# An antibody at the helices and loops of a LAGLIDADG protein

The surface this antibody Fv covered was a patchwork of helices and loops, with acidic side chains scattered among arginines and aromatic rings. It belonged to a bacterial homing endonuclease LAGLIDADG domain-containing protein.

Target sequence: MNDSAFDALVSFLAQIPAVEDSFGKGADEAGLWWVKFRIDVQHPLAWQVVQELGHVVNCLSLDERLPTSFYPVSPPPYMNGGPREFLSWVIETKHKDFTPDDLKTWLEGRLPRPVNDELGWLVDDEN

Starting Fv: VH: QVQLVQSGAEVKKPGASVKVSCKAFGYTFTNRDIHWVRQAPGQGLEWVGWINPRSGGTNYAQKFQGRVTMTRDTSISTAYMELSRLRSDDTAVYYCARLKKYTLYLDIWGQGTMVTVSS VL: DIQMTQSPSSVSASVGDRVTIACRASESVLKWVNWYQQRPGKAPQLLIYASSTLQSGVPSRFSGSGSGTDFTLTINSLQPEDFATYYCQQNFSITFTFGGGTKLEIK

Predicted structure:
Amino acid sequence: MNDSAFDALVSFLAQIPAVEDSFGKGADEAGLWWVKFRIDVQHPLAWQVVQELGHVVNCLSLDERLPTSFYPVSPPPYMNGGPREFLSWVIETKHKDFTPDDLKTWLEGRLPRPVNDELGWLVDDEN
Amino acid sequence: QVQLVQSGAEVKKPGASVKVSCKAFGYTFTNRDIHWVRQAPGQGLEWVGWINPRSGGTNYAQKFQGRVTMTRDTSISTAYMELSRLRSDDTAVYYCARLKKYTLYLDIWGQGTMVTVSS
Amino acid sequence: DIQMTQSPSSVSASVGDRVTIACRASESVLKWVNWYQQRPGKAPQLLIYASSTLQSGVPSRFSGSGSGTDFTLTINSLQPEDFATYYCQQNFSITFTFGGGTKLEIK
Repeated sequence: MNDSAFDALVSFLAQIPAVEDSFGKGADEAGLWWVKFRIDVQHPLAWQVVQELGHVVNCLSLDERLPTSFYPVSPPPYMNGGPREFLSWVIETKHKDFTPDDLKTWLEGRLPRPVNDELGWLVDDEN
Repeated sequence: QVQLVQSGAEVKKPGASVKVSCKAFGYTFTNRDIHWVRQAPGQGLEWVGWINPRSGGTNYAQKFQGRVTMTRDTSISTAYMELSRLRSDDTAVYYCARLKKYTLYLDIWGQGTMVTVSS
Repeated sequence: DIQMTQSPSSVSASVGDRVTIACRASESVLKWVNWYQQRPGKAPQLLIYASSTLQSGVPSRFSGSGSGTDFTLTINSLQPEDFATYYCQQNFSITFTFGGGTKLEIK
């Protein structure tokens, strides 16, 4: 999997409120891959974004039984600022046939549309 | 009660346009996408597209790109679907339907609007 | 757009029979297939979502299964009210698609 395989996904993720436009990405030879990005936890919508991403990605894990995860990572302990201020987030999959384009398709269908509409992230689920 | 009420039947000539309305009752119109699905007589369901009523954002099935326009008027809780350059094979019942969030199924359907395209 | 191919297009069966309807996606849609029932002259109604989860109020004689590209709807012990047309529908992407339908007729 080359670097361009992530282009559609990272371009989409960069539109999400509170997501910073700086992405780590990688894959192994089996095609298991990850994206890493920062969510600005001081942004007013940061926790709504974290909640929705967790919900949508967890639906993939629970309902499809894909080994997908959305979780925080922190800088190594020797870095100034600590995890609370510079928290990074990872989305990863352990299913080689689920591509970055597949994840973009999935998220686009289940997150606010357009994804940069800040009011969309505050809409109550009527259930 | 939650319901979607559509405009009445239309008869059109080939080359014309039709605009079907779908008025929402009993829920907050801007909170749920509206999908449009058509069904030609004796045929199956065909998805046309959706509109997000809050933003006005749309997505259309590939075969309707360039011929369909979906709009809404949030002040009257009404979605619209306009189909242009009509042909006889556009003759169908056109349904609007509300999307349930996350599970993404169409949970409330309008009664349908028959559009007949004939010379 | 993801194509959904449904088979058979029609089936004749008797009350009490077991019927299986198949749906195939042109690419993986994971578990994200819905099944709808449509009675003559009515709008469709949801039976099953996420390939296998029954909607509230749907009788347990209905079941769904499948993941990836191949999905089935099974009706055990058909009842008179089950004679209708059934549609699968993928909702994995933002562009939904329906299968061609299966008309279930009483024999």

Every structure and every shift in binding came from computation, not measurement. HC and LC mark the binder's heavy and light chains, and unprefixed residues are the target's. Numbering is sequential along each chain.

## The heavy-chain loops and their light-chain neighbors

The first variant combined HC R32Y, HC Y102W and LC K31Q. HC R32 had grazed E126, while HC Y102 hydrogen-bonded to E52 and leaned on H55. LC K31 bonded to the D63 backbone and touched E64.

Under these substitutions, predicted affinity moved downward from the start, and no reliable pose emerged. Tryptophan lacks tyrosine's hydroxyl, so a lost bond to E52 was one possible cause.

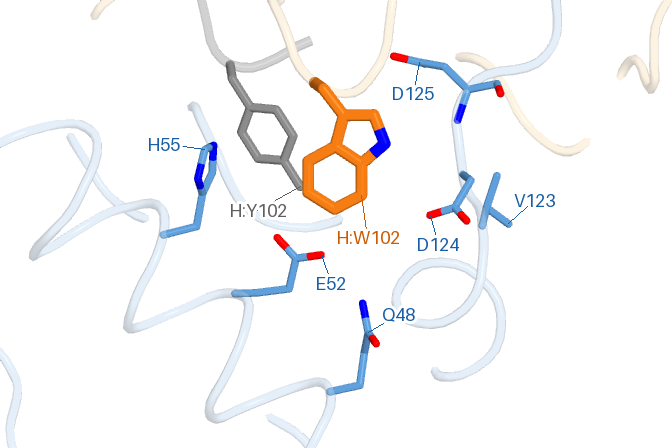
HC Y102W near E52 and H55, with the old side chain gray, the new one orange and target residues blue. In every panel, a dashed line is a polar contact in that particular model; the description keeps to bonds found in a majority of the models.

Next came HC R32G, HC R54Y and HC L104Y. HC R32 had brushed E126, HC R54 had paired with D117 and rested on L119, and HC L104 had lain against R110.

When these went into the binder, computed affinity fell. The pose was uncertain, though tyrosine could not have replaced arginine's salt bridge to D117.

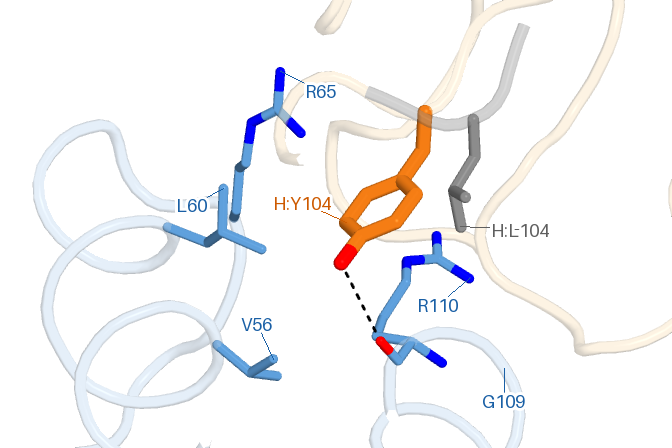
HC L104Y beside G109 and R110.

HC L104Y appeared again, now with HC N31F and LC F92N. Besides the leucine's contact with R110, HC N31 had touched V123. LC F92 had covered D102, T105 and W106, its backbone bonded to R110.

With this trio, the binder was expected to bind less tightly. No dependable structure resulted, but a small, polar asparagine seemed a poor substitute for a ring spread across a helix.

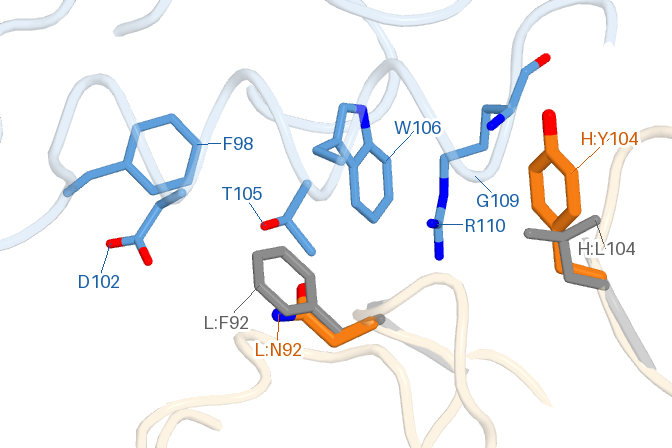
LC F92N and HC L104Y laid onto the earlier pose, near T105, W106 and R110.

HC K101D alone reversed the charge of a CDR-H3 lysine that had formed a salt bridge with E52.

Introducing it lowered predicted affinity, leaving the start as the running best. The geometry was unresolved, but aspartate probably turned attraction to E52 into repulsion.

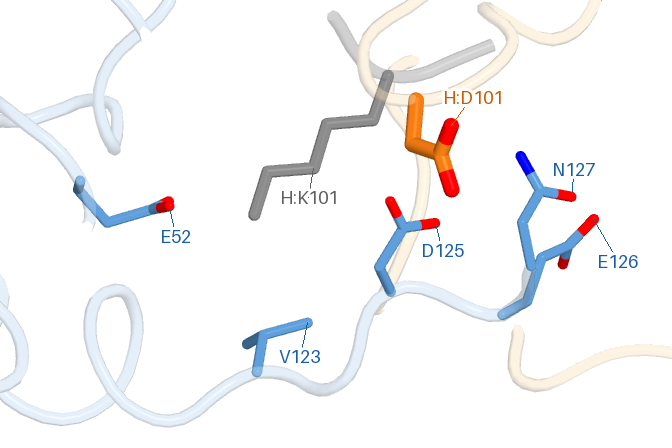
HC K101D laid onto the earlier pose, near E52 and D125.

Another variant joined HC Y102F, LC W32M and LC S93R. The tyrosine had engaged E52 and H55, the tryptophan had rested against W106, and the serine had skimmed T105.

Under these changes, modelled affinity declined, with no trustworthy pose to inspect. Removing the hydroxyl facing E52 or the ring against W106 could each have contributed.

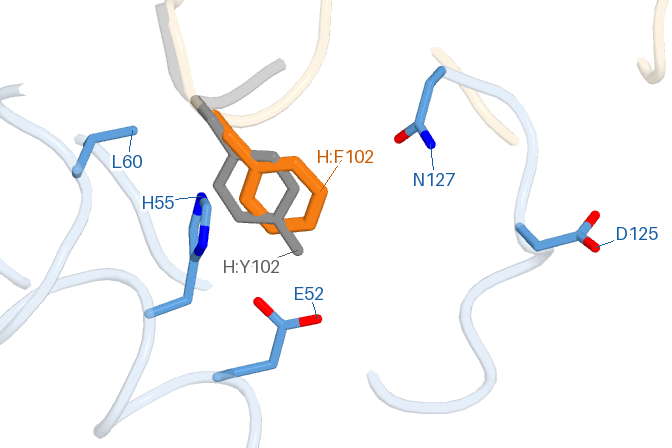
HC Y102F near E52, H55 and L60.

HC G57D, HC K101R and LC L30F came together. HC G57 in CDR-H2 had lacked a steady partner, HC K101 had paired with E52, and LC L30 in CDR-L1 had touched F98.

With these, the binder was expected to bind far more tightly, and all three entered the running best. HC D57 met P114, HC R101 kept the salt bridge, and LC F30 reached D102 as well as F98. LC W32 also gained contact with L66. Fuller packing and arginine's broader charged group may have helped, but no substitution could be credited individually.

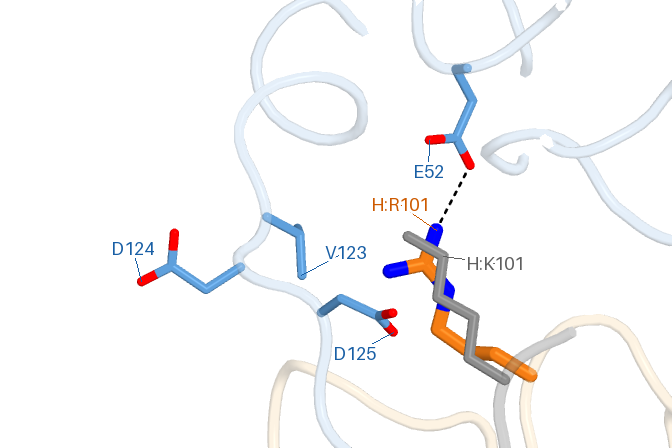
HC K101R near E52 and D125.

On that background came HC D33N, HC R54Q and LC F30I. HC D33 had formed a salt bridge with R113, HC R54 lay against L119 and V123 in this model, and LC F30 covered F98 and D102.

Introducing the set sharply lowered predicted affinity and left the pose in doubt. Neutralizing the partner of R113 and removing the ring beside F98 were both plausible costs.

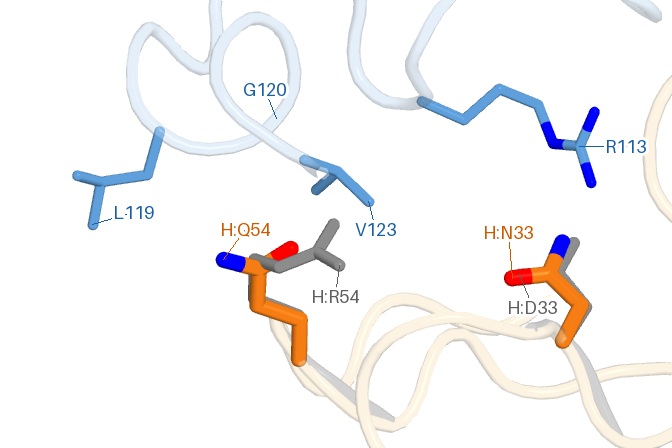
HC R54Q and HC D33N laid onto the earlier pose, near R113, L119 and V123.

## The light-chain edge and the helix around W106

LC Y49H changed a framework tyrosine that had only just reached E64.

When histidine went in, computed affinity rose, and the substitution was carried forward. LC H49 hydrogen-bonded to E64, suggesting that the smaller ring placed a donor where this acidic loop could use it.

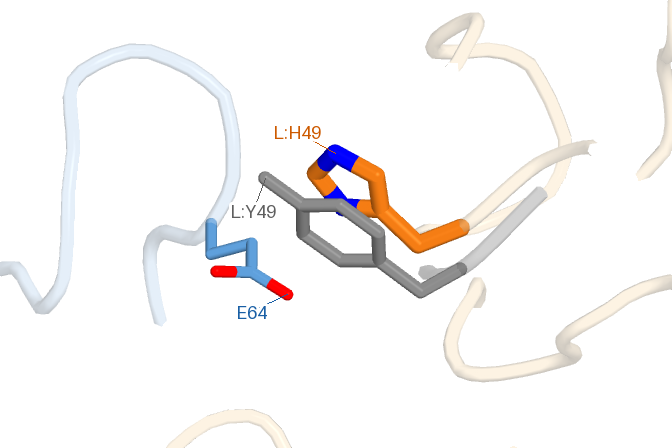
LC Y49H beside E64.

HC Y102R, HC L104R and LC F92K each added positive charge. HC Y102 had bonded to E52 and R110 while touching H55, V56 and L60. HC L104 had rested on G109 and R110, and LC F92 had spanned F98, D102, T105 and W106.

Under these substitutions, predicted affinity moved steeply downward. HC R102 gained a salt bridge to E52, but HC R104 sat near the like charges of R110 and R113, and LC K92 scarcely reached the helix. The bond from LC H49 to E64 also vanished. Repulsion and lost packing probably outweighed the new pairing.

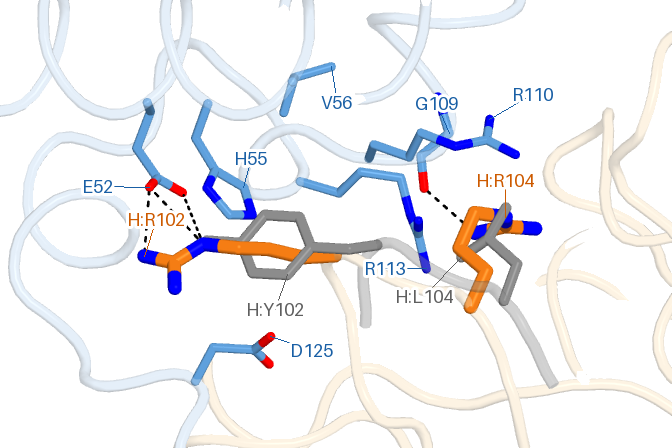
HC Y102R and HC L104R with E52, H55, R110 and R113.

LC F30Y added a hydroxyl to the ring lying against D97, F98 and D102.

With tyrosine there, the binder was expected to bind less tightly. Yet LC Y30 made hydrogen bonds to D102 and the D97 backbone, so the contacts did not readily explain the result. Perhaps those bonds failed to repay the cost of stripping water from the hydroxyl.

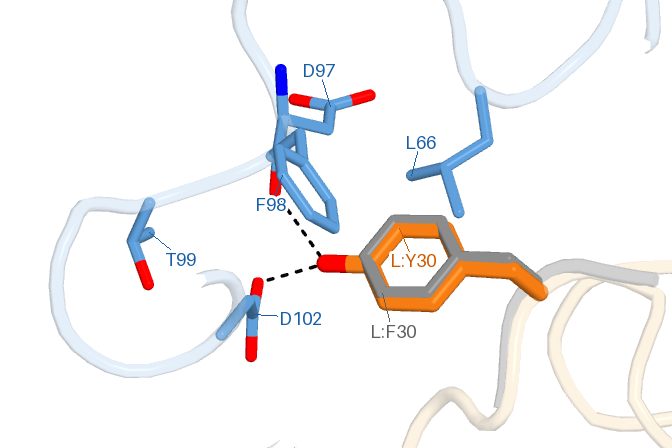
LC F30Y among D97, F98 and D102.

## Around R110, R113 and the acidic tail

HC N31T, HC L104K and LC A50R followed. HC N31 had touched V123 and bonded to the D124 backbone, HC L104 had covered G109 and R110, and LC A50 had grazed D63 and E64.

Introducing them greatly lowered modelled affinity. LC R50 formed salt bridges with D63 and E64, but LC K31 and LC H49 lost their bonds to that loop. HC T31 kept only V123, and HC K104 bonded to the G109 backbone while approaching the positive R113. The new bridges apparently could not offset those losses and the likely repulsion.

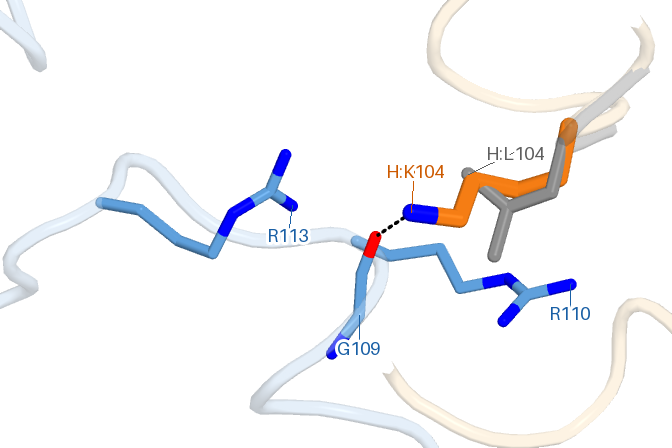
HC L104K near G109, R110 and R113.

HC D33L replaced the CDR-H1 aspartate paired with R113 with a nonpolar side chain of similar size.

When leucine went in, predicted affinity fell. HC L33 found no lasting contact, which pointed to the missing salt bridge as the cause.

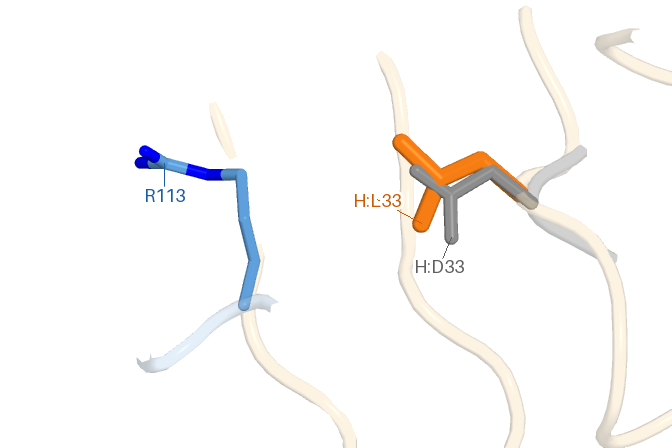
HC D33L beside R113.

HC K100H altered a CDR-H3 lysine that had made only glancing contact with E126.

Under this substitution, computed affinity moved downward. The histidine had no steady partner, HC Y102 lost its backbone bond to R110, and LC I94 traded G109 and R113 for E108. Lysine may have supported the loop's shape or attracted the acidic tail from a distance.

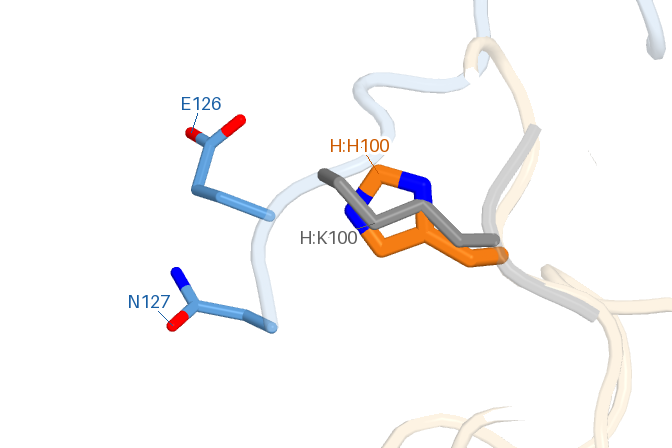
HC K100H near E126 and N127.

HC K100H was also combined with LC H49K and LC F92Y. The lysine had brushed E126, LC H49 had bonded to E64, and LC F92 had stretched from F98 to W106.

With all three, the binder was expected to bind far less tightly than the running best. Neither HC H100 nor LC K49 held a contact. LC Y92 hydrogen-bonded to D102 but left F98 and W106, possibly a poor exchange for aromatic packing.

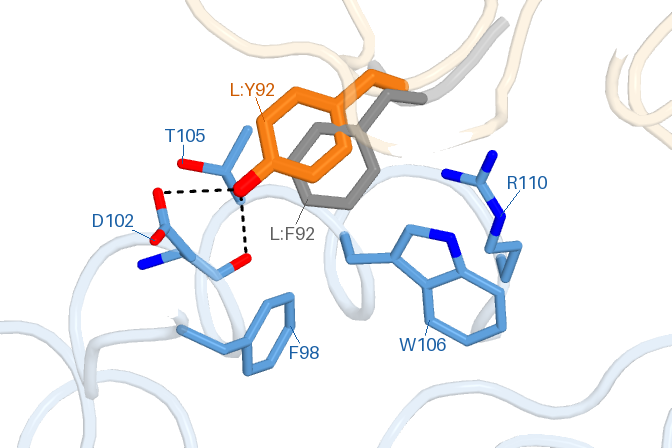
LC F92Y among F98, D102, T105 and W106.

HC N31S, HC L104F and LC S93R changed the asparagine at V123 and D124, the leucine on G109 and R110, and the serine skimming T105.

Introducing them lowered predicted affinity by a wide margin. HC S31 merely grazed D125, while HC F104 kept the leucine's partners and LC R93 settled against T105. HC Y102 lost its backbone bond to R110, and LC I94 left R113. Lost asparagine contacts and extra bulk near the helix may both have mattered.

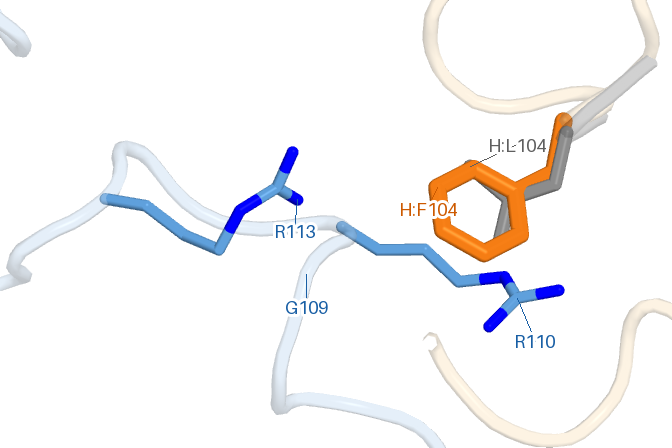
HC L104F near G109, R110 and R113.

## The whole interface

The best design overall carried HC G57D, HC K101R, LC L30F and LC Y49H. Its interface was confidently modelled, and it was predicted to bind far more tightly than the start.

Final Fv: VH: QVQLVQSGAEVKKPGASVKVSCKAFGYTFTNRDIHWVRQAPGQGLEWVGWINPRSGDTNYAQKFQGRVTMTRDTSISTAYMELSRLRSDDTAVYYCARLKRYTLYLDIWGQGTMVTVSS VL: DIQMTQSPSSVSASVGDRVTIACRASESVFKWVNWYQQRPGKAPQLLIHASSTLQSGVPSRFSGSGSGTDFTLTINSLQPEDFATYYCQQNFSITFTFGGGTKLEIK

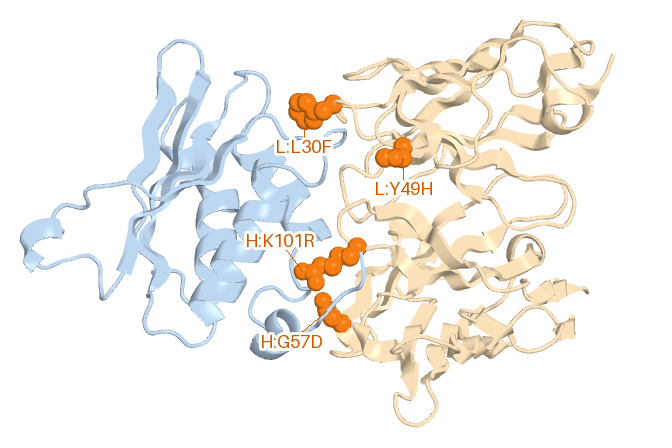
The final complex, with the target pale blue, the binder pale orange and side chains that differ from the start as orange spheres.

The predictions favored matched charges: an acid at HC 33 for R113, and a base at HC 101 for E52, with arginine in the best design. Single substitutions also supported lysine at HC 100 near the acidic tail, histidine at LC 49 for E64, and phenylalanine over tyrosine at LC 30.

Less directly, the combined variants favored keeping tyrosine at HC 102, tryptophan at LC 32 and phenylalanine at LC 92 against the helices, with asparagine at HC 31 and arginine at HC 54 toward the target's C-terminal end. Leucine seemed to suit HC 104, since every aromatic or basic replacement fared worse, although none was tested alone.

The changes to avoid, by these predictions, were breaking the salt bridges to E52 and R113, placing positive charge beside R110 and R113, and giving up aromatic packing around F98 and W106 for extra polar groups.